Mutating a minibinder against CbiX

The target was the cobalamin biosynthesis protein CbiX.

Target sequence: MAAPYIILLAHGSRDPQWKVPFERLHEQLSARHENVALAYWELTEPSLEQIVASVQAQGVTHCKVLPLFFSQGKHLREDLPAQIESLEQRHGLTLELLPPVGEHPSFAGFMELLISELISKEVAVP

Starting binder: GISIPELIREVKEFVEDVNDNFGKDNSESLKAQAKRGLRKVRNYIRRLRRVYPSASPSEKKEIERLLFQLSWMEWLFEEFINQ

The two are predicted to dock like this:
Amino acid sequence: MAAPYIILLAHGSRDPQWKVPFERLHEQLSARHENVALAYWELTEPSLEQIVASVQAQGVTHCKVLPLFFSQGKHLREDLPAQIESLEQRHGLTLELLPPVGEHPSFAGFMELLISELISKEVAVP
Amino acid sequence: GISIPELIREVKEFVEDVNDNFGKDNSESLKAQAKRGLRKVRNYIRRLRRVYPSASPSEKKEIERLLFQLSWMEWLFEEFINQ
Repeated sequence: MAAPYIILLAHGSRDPQWKVPFERLHEQLSARHENVALAYWELTEPSLEQIVASVQAQGVTHCKVLPLFFSQGKHLREDLPAQIESLEQRHGLTLELLPPVGEHPSFAGFMELLISELISKEVAVP
Repeated sequence: GISIPELIREVKEFVEDVNDNFGKDNSESLKAQAKRGLRKVRNYIRRLRRVYPSASPSEKKEIERLLFQLSWMEWLFEEFINQ
């Protein structure tokens, strides 16, 4: 495989409107990248396991999982690593768990620009 | 007022709480949750911005990370408010 397969992993919710912003993000990314999928941690389909099974059926052997979480929180510290290990064993592929998007080193330049804007901005309403 | 380290700790706890709990099975709509969350996010952004110039270099790095996380929350909350 020349390019890695990326699985975007969002939280889940029983509310059907939950998916809308994440599906919009996925559409934007898929317009430029072929190997990007969207999965949900819980409560919402497609689940991470459904996506892993699908990409494994395409012959993919290595995926990177990018959590769309605000921080590492409880999911990354306690539950997600165990689920990743279980999925690797059951489906026979490598799932590399990445830091949440906000902590990825490739965002350093983008983060500097955004943060400079936020720091200089006046607070409009409390 | 609280110290810069205390503010950083308070914001980190808020970010983790939203990360783990926003949108889960609760009795309140996503829009209502997002409206309350947005007020808190904007308050924290303002407070972090105010203390940033006087923060130590390590505190500045922490504040920059939190401001990024808060800006992402702001975007997501606005998405649910403006649906």

Every effect on binding described here is a prediction drawn from computed structures, not a measurement.

1. The first variant was V15T/E64D/F80M. Binder V15 rested on target F70 and binder F80 on target W18 and P21, while E64 had no stable partner. Predicted affinity was lower, so the starting design remained the baseline. No reliable pose emerged; weakening either hydrophobic contact may have been responsible.

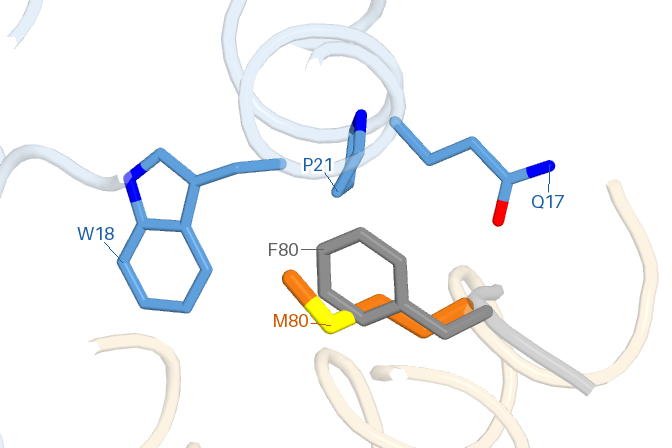
F80M is shown near target Q17, W18 and P21, with the old side chain gray, the new one orange and target residues blue. In every panel, a dashed line is a polar contact in that particular model; some don't hold up in repeat predictions, and the text doesn't count them.

2. D25S/E79D changed a loop residue with no lasting contact, along with binder E79, which touched target P21 and formed a salt bridge with target R24. Computed binding went down, and the baseline stood. The complex was uncertain, but the shorter aspartate may have struggled to reach the arginine.

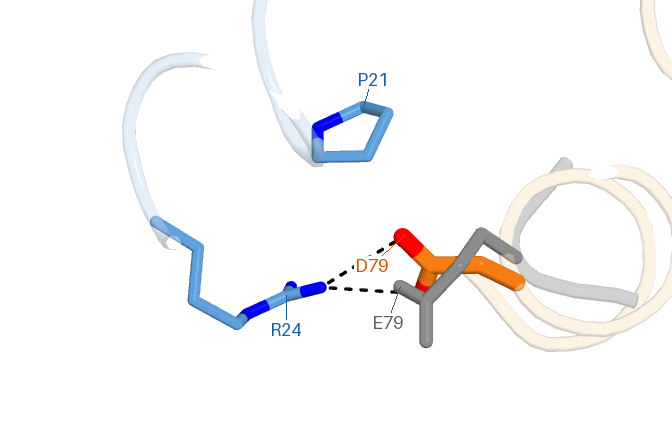
E79D appears beside target P21 and R24.

3. In E64D/F68A, the contacting residue was binder F68, which lay against target G102 and M111. The pair was predicted to be damaging and was dropped. The binder could not be placed confidently, possibly because alanine left the ring's packing surface uncovered.

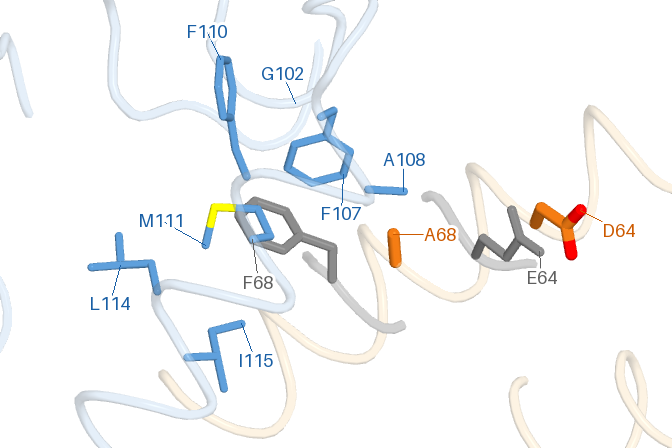
F68A and E64D are shown with target G102, F107, M111 and I115.

4. Next came N19E/W72Y/F80L. Binder N19 hydrogen-bonded to target H11 and the F70 backbone, W72 covered target L68, F69, F70 and V101, and F80 met target W18 and P21. The combination was predicted to be tolerated, leaving the baseline unchanged. E19 bonded to the same partners, Y72 and L80 preserved the packing, and Y72 added a hydrogen bond to the target L68 backbone. Such similar contacts probably explain the even result.

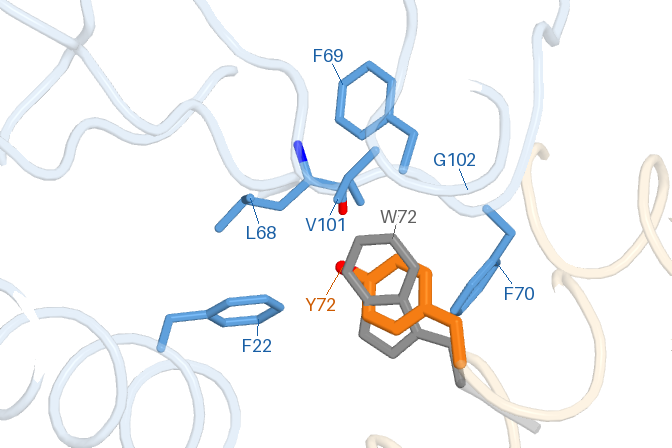
W72Y is shown among target L68, F69, F70 and V101.

5. F22L/E64H altered binder F22, a loop residue against target W18, and the unengaged E64. Predicted affinity was higher, and this became the baseline. L22 still met the tryptophan, H64 found no steady partner, and binder K24 gained a hydrogen bond to the target G12 backbone. Leucine may have let the loop settle better, although neither mutation was tested alone.

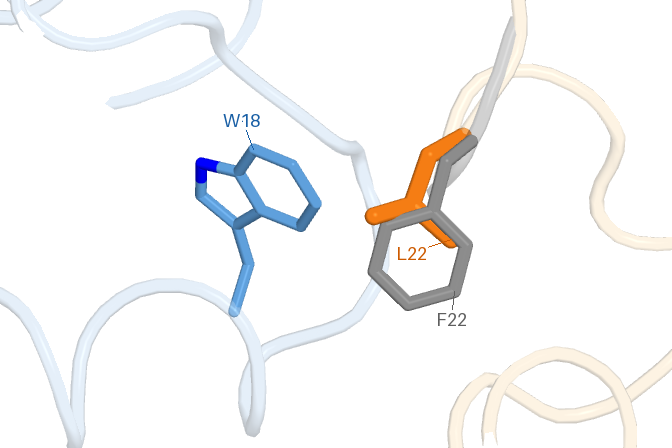
F22L appears next to target W18.

6. N19Q/D20S/L30I/R50Y followed. Binder N19 hydrogen-bonded to target H11, F70 and S71, D20 grazed target G73 and K74, L30 lay on target D15, Q17 and W18, and R50 had no regular contact. Computed binding went down, so the variant was discarded. I30 kept its packing, but Q19 retained only the F70 hydrogen bond, and binder F68 lost target G102. Glutamine may have fitted this polar site poorly.

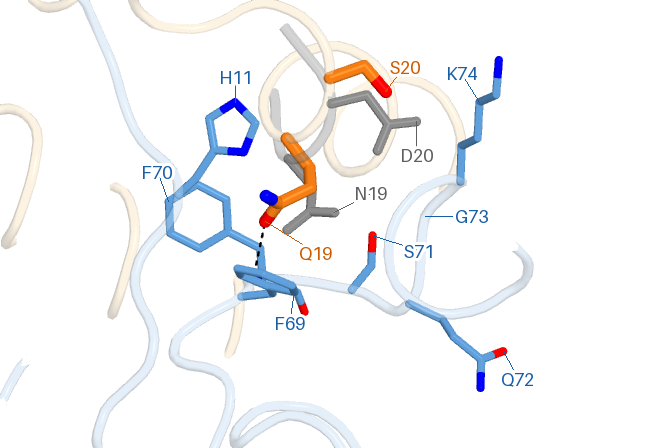
N19Q and D20S are shown with target H11, F70, S71, G73 and K74.

7. N19D/R49L/W72L replaced the same hydrogen-bonding asparagine, the noncontacting R49, and W72, then packed against target L68, F70 and V101. The set was predicted to be advantageous and was carried forward. D19 kept the hydrogen bonds and added one to target S71, L72 retained target F70 and V101, and L49 brushed target I115 and L118. A short carboxylate plausibly suits this loop's hydrogen-bond donors, though its contribution was not isolated.

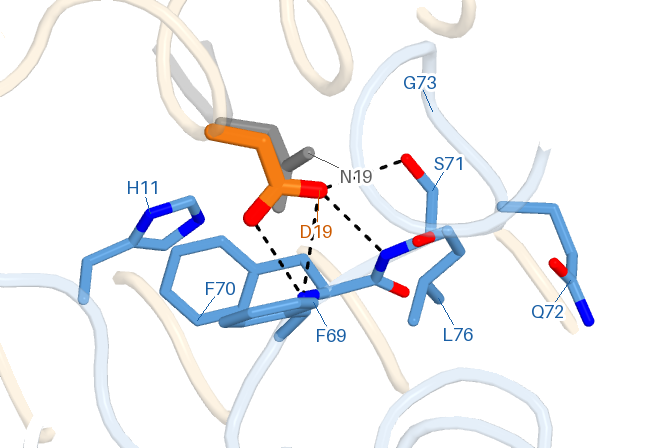
N19D is shown beside target H11, F69, F70 and S71.

8. Before V15I/K24R/R65K, binder V15 touched target F70, K24 bonded to the target G12 backbone and paired with target E42, and R65 paired with target E103. Predicted affinity was about the same, and the baseline stayed. Binder R24 switched to target H11, K65 kept its salt bridge and reached target F107, and I15 made only glancing contact. Small gains and losses may have cancelled.

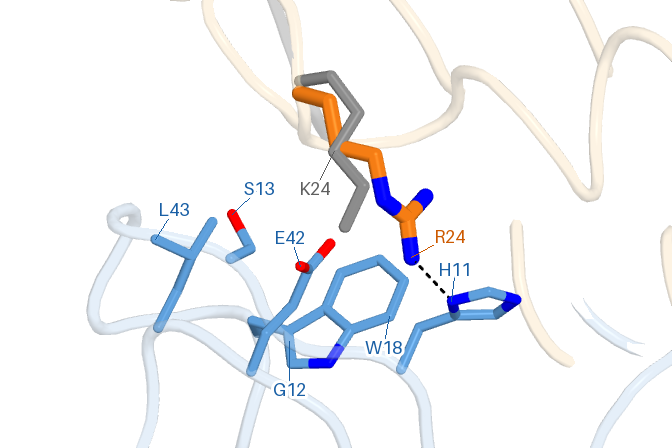
K24R appears with target H11, G12 and E42.

9. In N26G/K60R/R65K/E78N, binder N26 had skimmed target R14 and R65 had formed the salt bridge with target E103; K60 and E78 lacked steady partners. Computed binding went up, giving a new baseline. K65 preserved the bridge, the other new residues made no lasting contact, and binder D19 gained packing against target F69. These modest changes do not clearly explain the improvement.

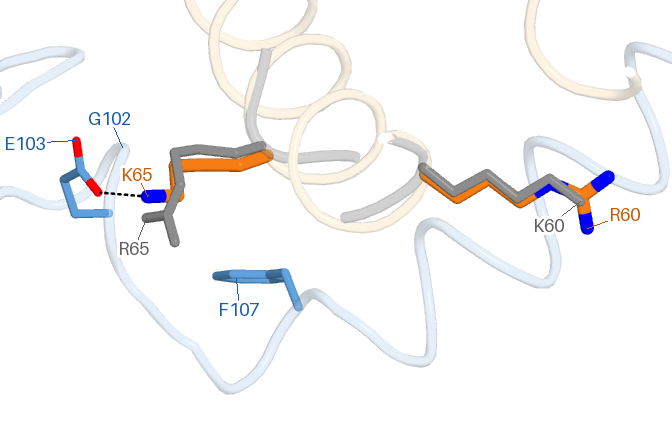
R65K and K60R are shown with target G102, E103 and F107.

10. M73L/E79S/F80M affected the binder's third helix, where M73 touched target F70, E79 engaged target P21 and R24, and F80 covered target W18 and P21. Predicted affinity was much lower, and the mutations were dropped. No dependable pose was found. Serine cannot form the salt bridge, and losing the ring may have added to the cost.

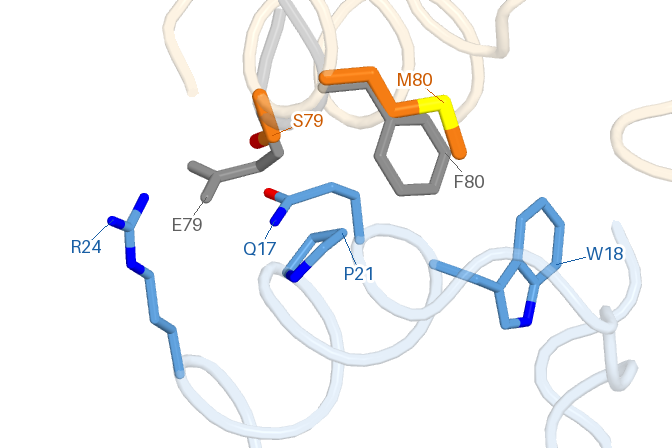
F80M and E79S appear near target W18, P21 and R24.

11. Y52A/P53F/E79Q/F80K revisited positions 79 and 80 and changed two second-helix residues that touched target I119, with Y52 also meeting target I115. It was predicted to be severely damaging and was not kept. With no trustworthy pose, the cause is uncertain, but removing a negative charge near target R24 and putting lysine on a hydrophobic patch are both plausible.

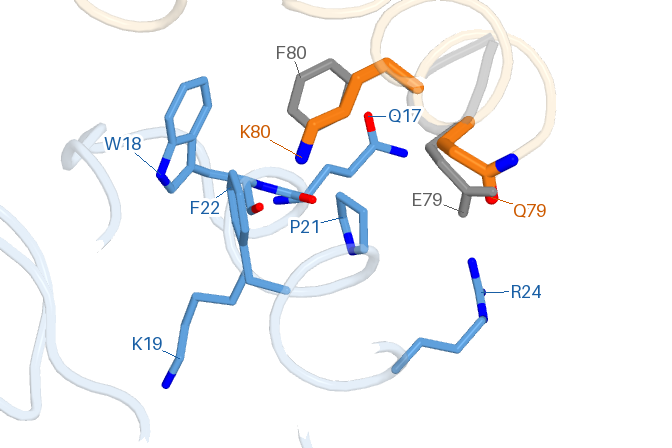
F80K and E79Q are overlaid on the earlier design's pose, near target W18, P21 and R24.

12. V15L/K65V replaced a valine against target F70 and the lysine paired with target E103. Computed binding went down sharply, and the baseline held. L15 only grazed target S71, and V65 target G102. Despite new packing elsewhere, binder V18 lost target F70, and D19 lost target H11 and F69. The missing salt bridge and a displaced first helix could both have contributed.

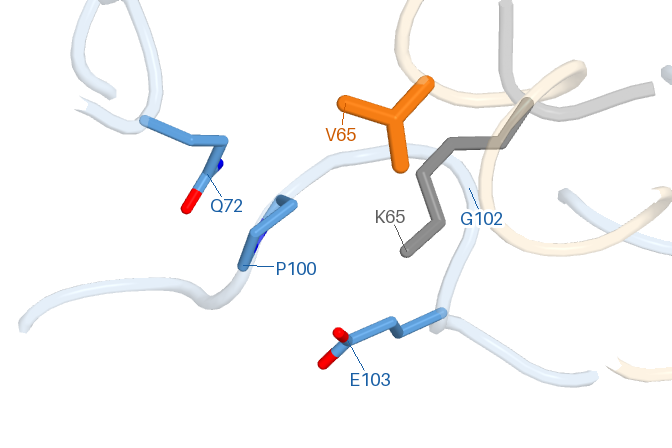
K65V is shown with target G102 and E103.

13. L22T/F68H/M73G changed three hydrophobic binder residues: L22 on target W18, F68 on target G102, F107 and M111, and M73 on target F70. Predicted affinity was far lower, so none was retained. The binding arrangement was unresolved. Less nonpolar surface probably hurt, and glycine may also have loosened the helix.

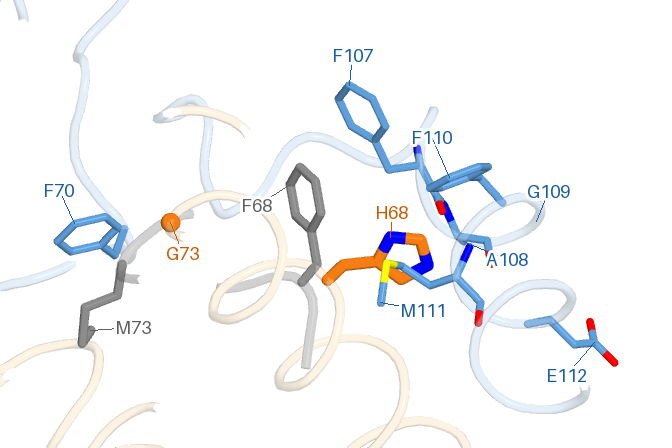
F68H and M73G are overlaid on the earlier design's pose, with target F70, F107 and M111.

14. In K24R/L66H/L70F, binder K24 had bonded to the target G12 backbone, touched target L43 and paired with target E42; neither leucine had a stable contact. This variant was predicted to be advantageous and became the baseline. Binder R24 packed against and hydrogen-bonded to target H11 while keeping the salt bridge, unlike in variant 8. Binder H66 and F70 stayed unengaged, and D19 and Q69 each lost a hydrogen bond. Arginine's reach to both partners may have helped, but the other mutations cannot be excluded.

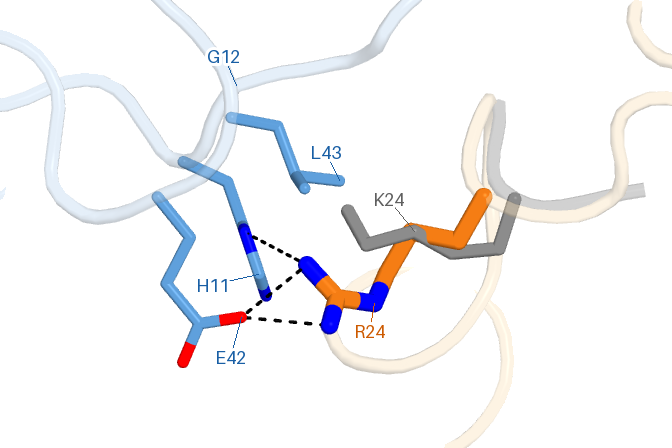
K24R is shown among target H11, G12, E42 and L43.

15. L30R/K61H/H64L involved binder L30, on target D15, Q17 and W18, the noncontacting K61, and H64, by now against target E112. Computed binding went down steeply, and the variant was set aside. R30 traded its packing for a salt bridge with target D15, L64 met target M111 and I115, and H61 had no steady partner. Binder E16, R24 and L49 also lost packing, suggesting that the new contacts could not offset a poorer overall fit.

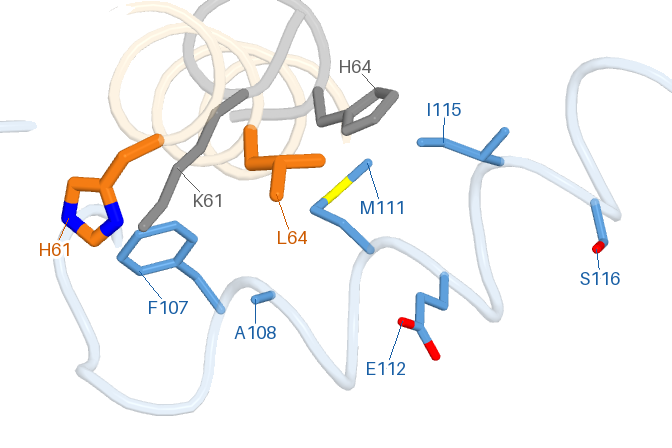
H64L and K61H appear with target M111, E112 and I115.

16. L22N/K61R/F68Y changed binder K61 again, along with L22 on target W18 and F68 on target G102, F107 and M111. Predicted affinity was much lower, leaving the baseline in place. N22 touched target H11 and W18, R61 remained free, and Y68 kept its packing while bonding to the target V101 backbone. Binder D19 regained its bond to target H11, but binder R24 lost packing there. The contacts hardly explain so large a drop; burying polar groups may have been costly.

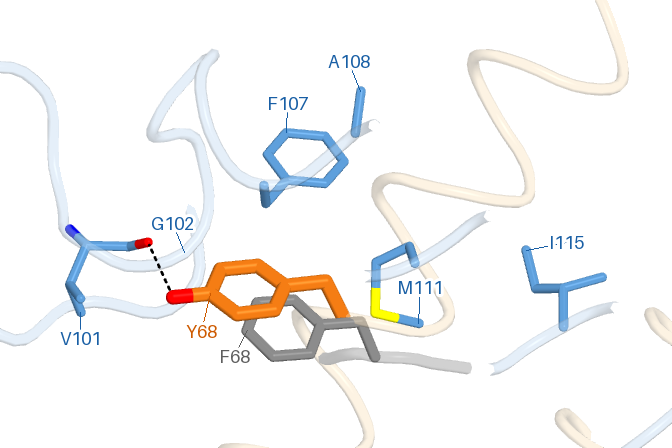
F68Y is shown beside target V101, G102, F107 and M111.

17. Before E16L/L72H/L76V, binder E16 touched target G73, L72 met target F70 and V101, and L76 sat against target P21, F22 and F70. The mutations were predicted to be strongly damaging and were rejected. No convincing pose resulted. Polar histidine and smaller valine may have filled the hydrophobic center poorly.

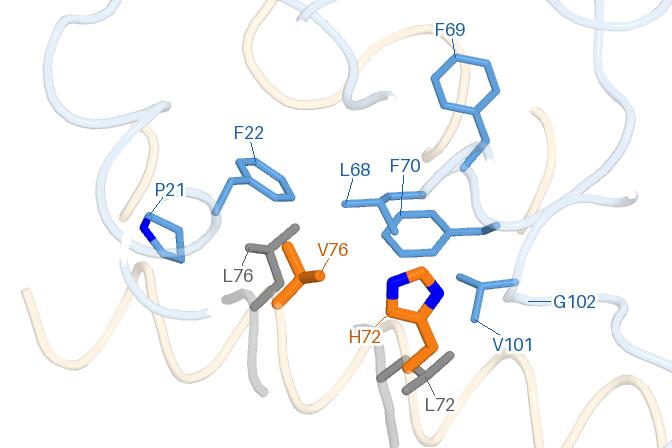
L72H and L76V are shown with target P21, F22, F70 and V101.

The best design was variant 14, with far higher predicted affinity than the start and a confidently modelled interface. It carried N19D/F22L/K24R/N26G/R49L/K60R/E64H/R65K/L66H/L70F/W72L/E78N.

Final binder: GISIPELIREVKEFVEDVDDNLGRDGSESLKAQAKRGLRKVRNYIRRLLRVYPSASPSERKEIHKHLFQFSLMEWLFNEFINQ

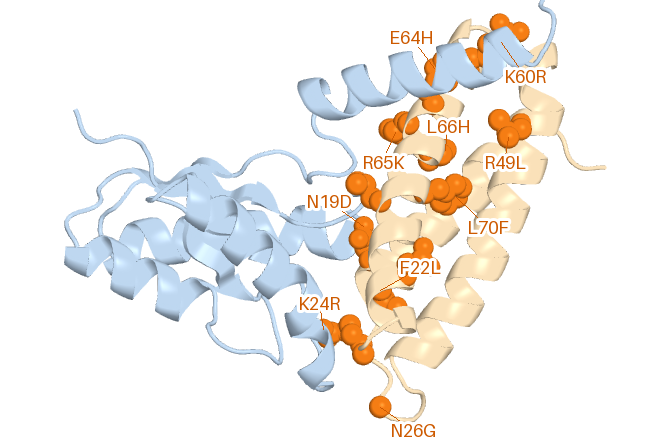
The final complex is shown with the target pale blue, the binder pale orange and side chains that differ from the start as orange spheres.

Against CbiX, the predictions favor a hydrophobic cradle around target F70, built from binder V15, V18, L72, M73 and L76. Position 72 need not be aromatic. On the flanks, they favor nonpolar side chains at binder 22, 30 and 80 around target W18, and phenylalanine at 68 against target F107 and M111.

The preferred polar contacts are aspartate at binder 19 for the target F70 and S71 backbone, arginine at 24 spanning target H11 and E42, a positive charge at 65 for target E103, and glutamate at 79 for target R24. Although mutations always came in groups, the predictions argue against removing those salt bridges, or putting polar or much smaller side chains on the hydrophobic contacts, even when a new hydrogen bond or salt bridge appears in exchange.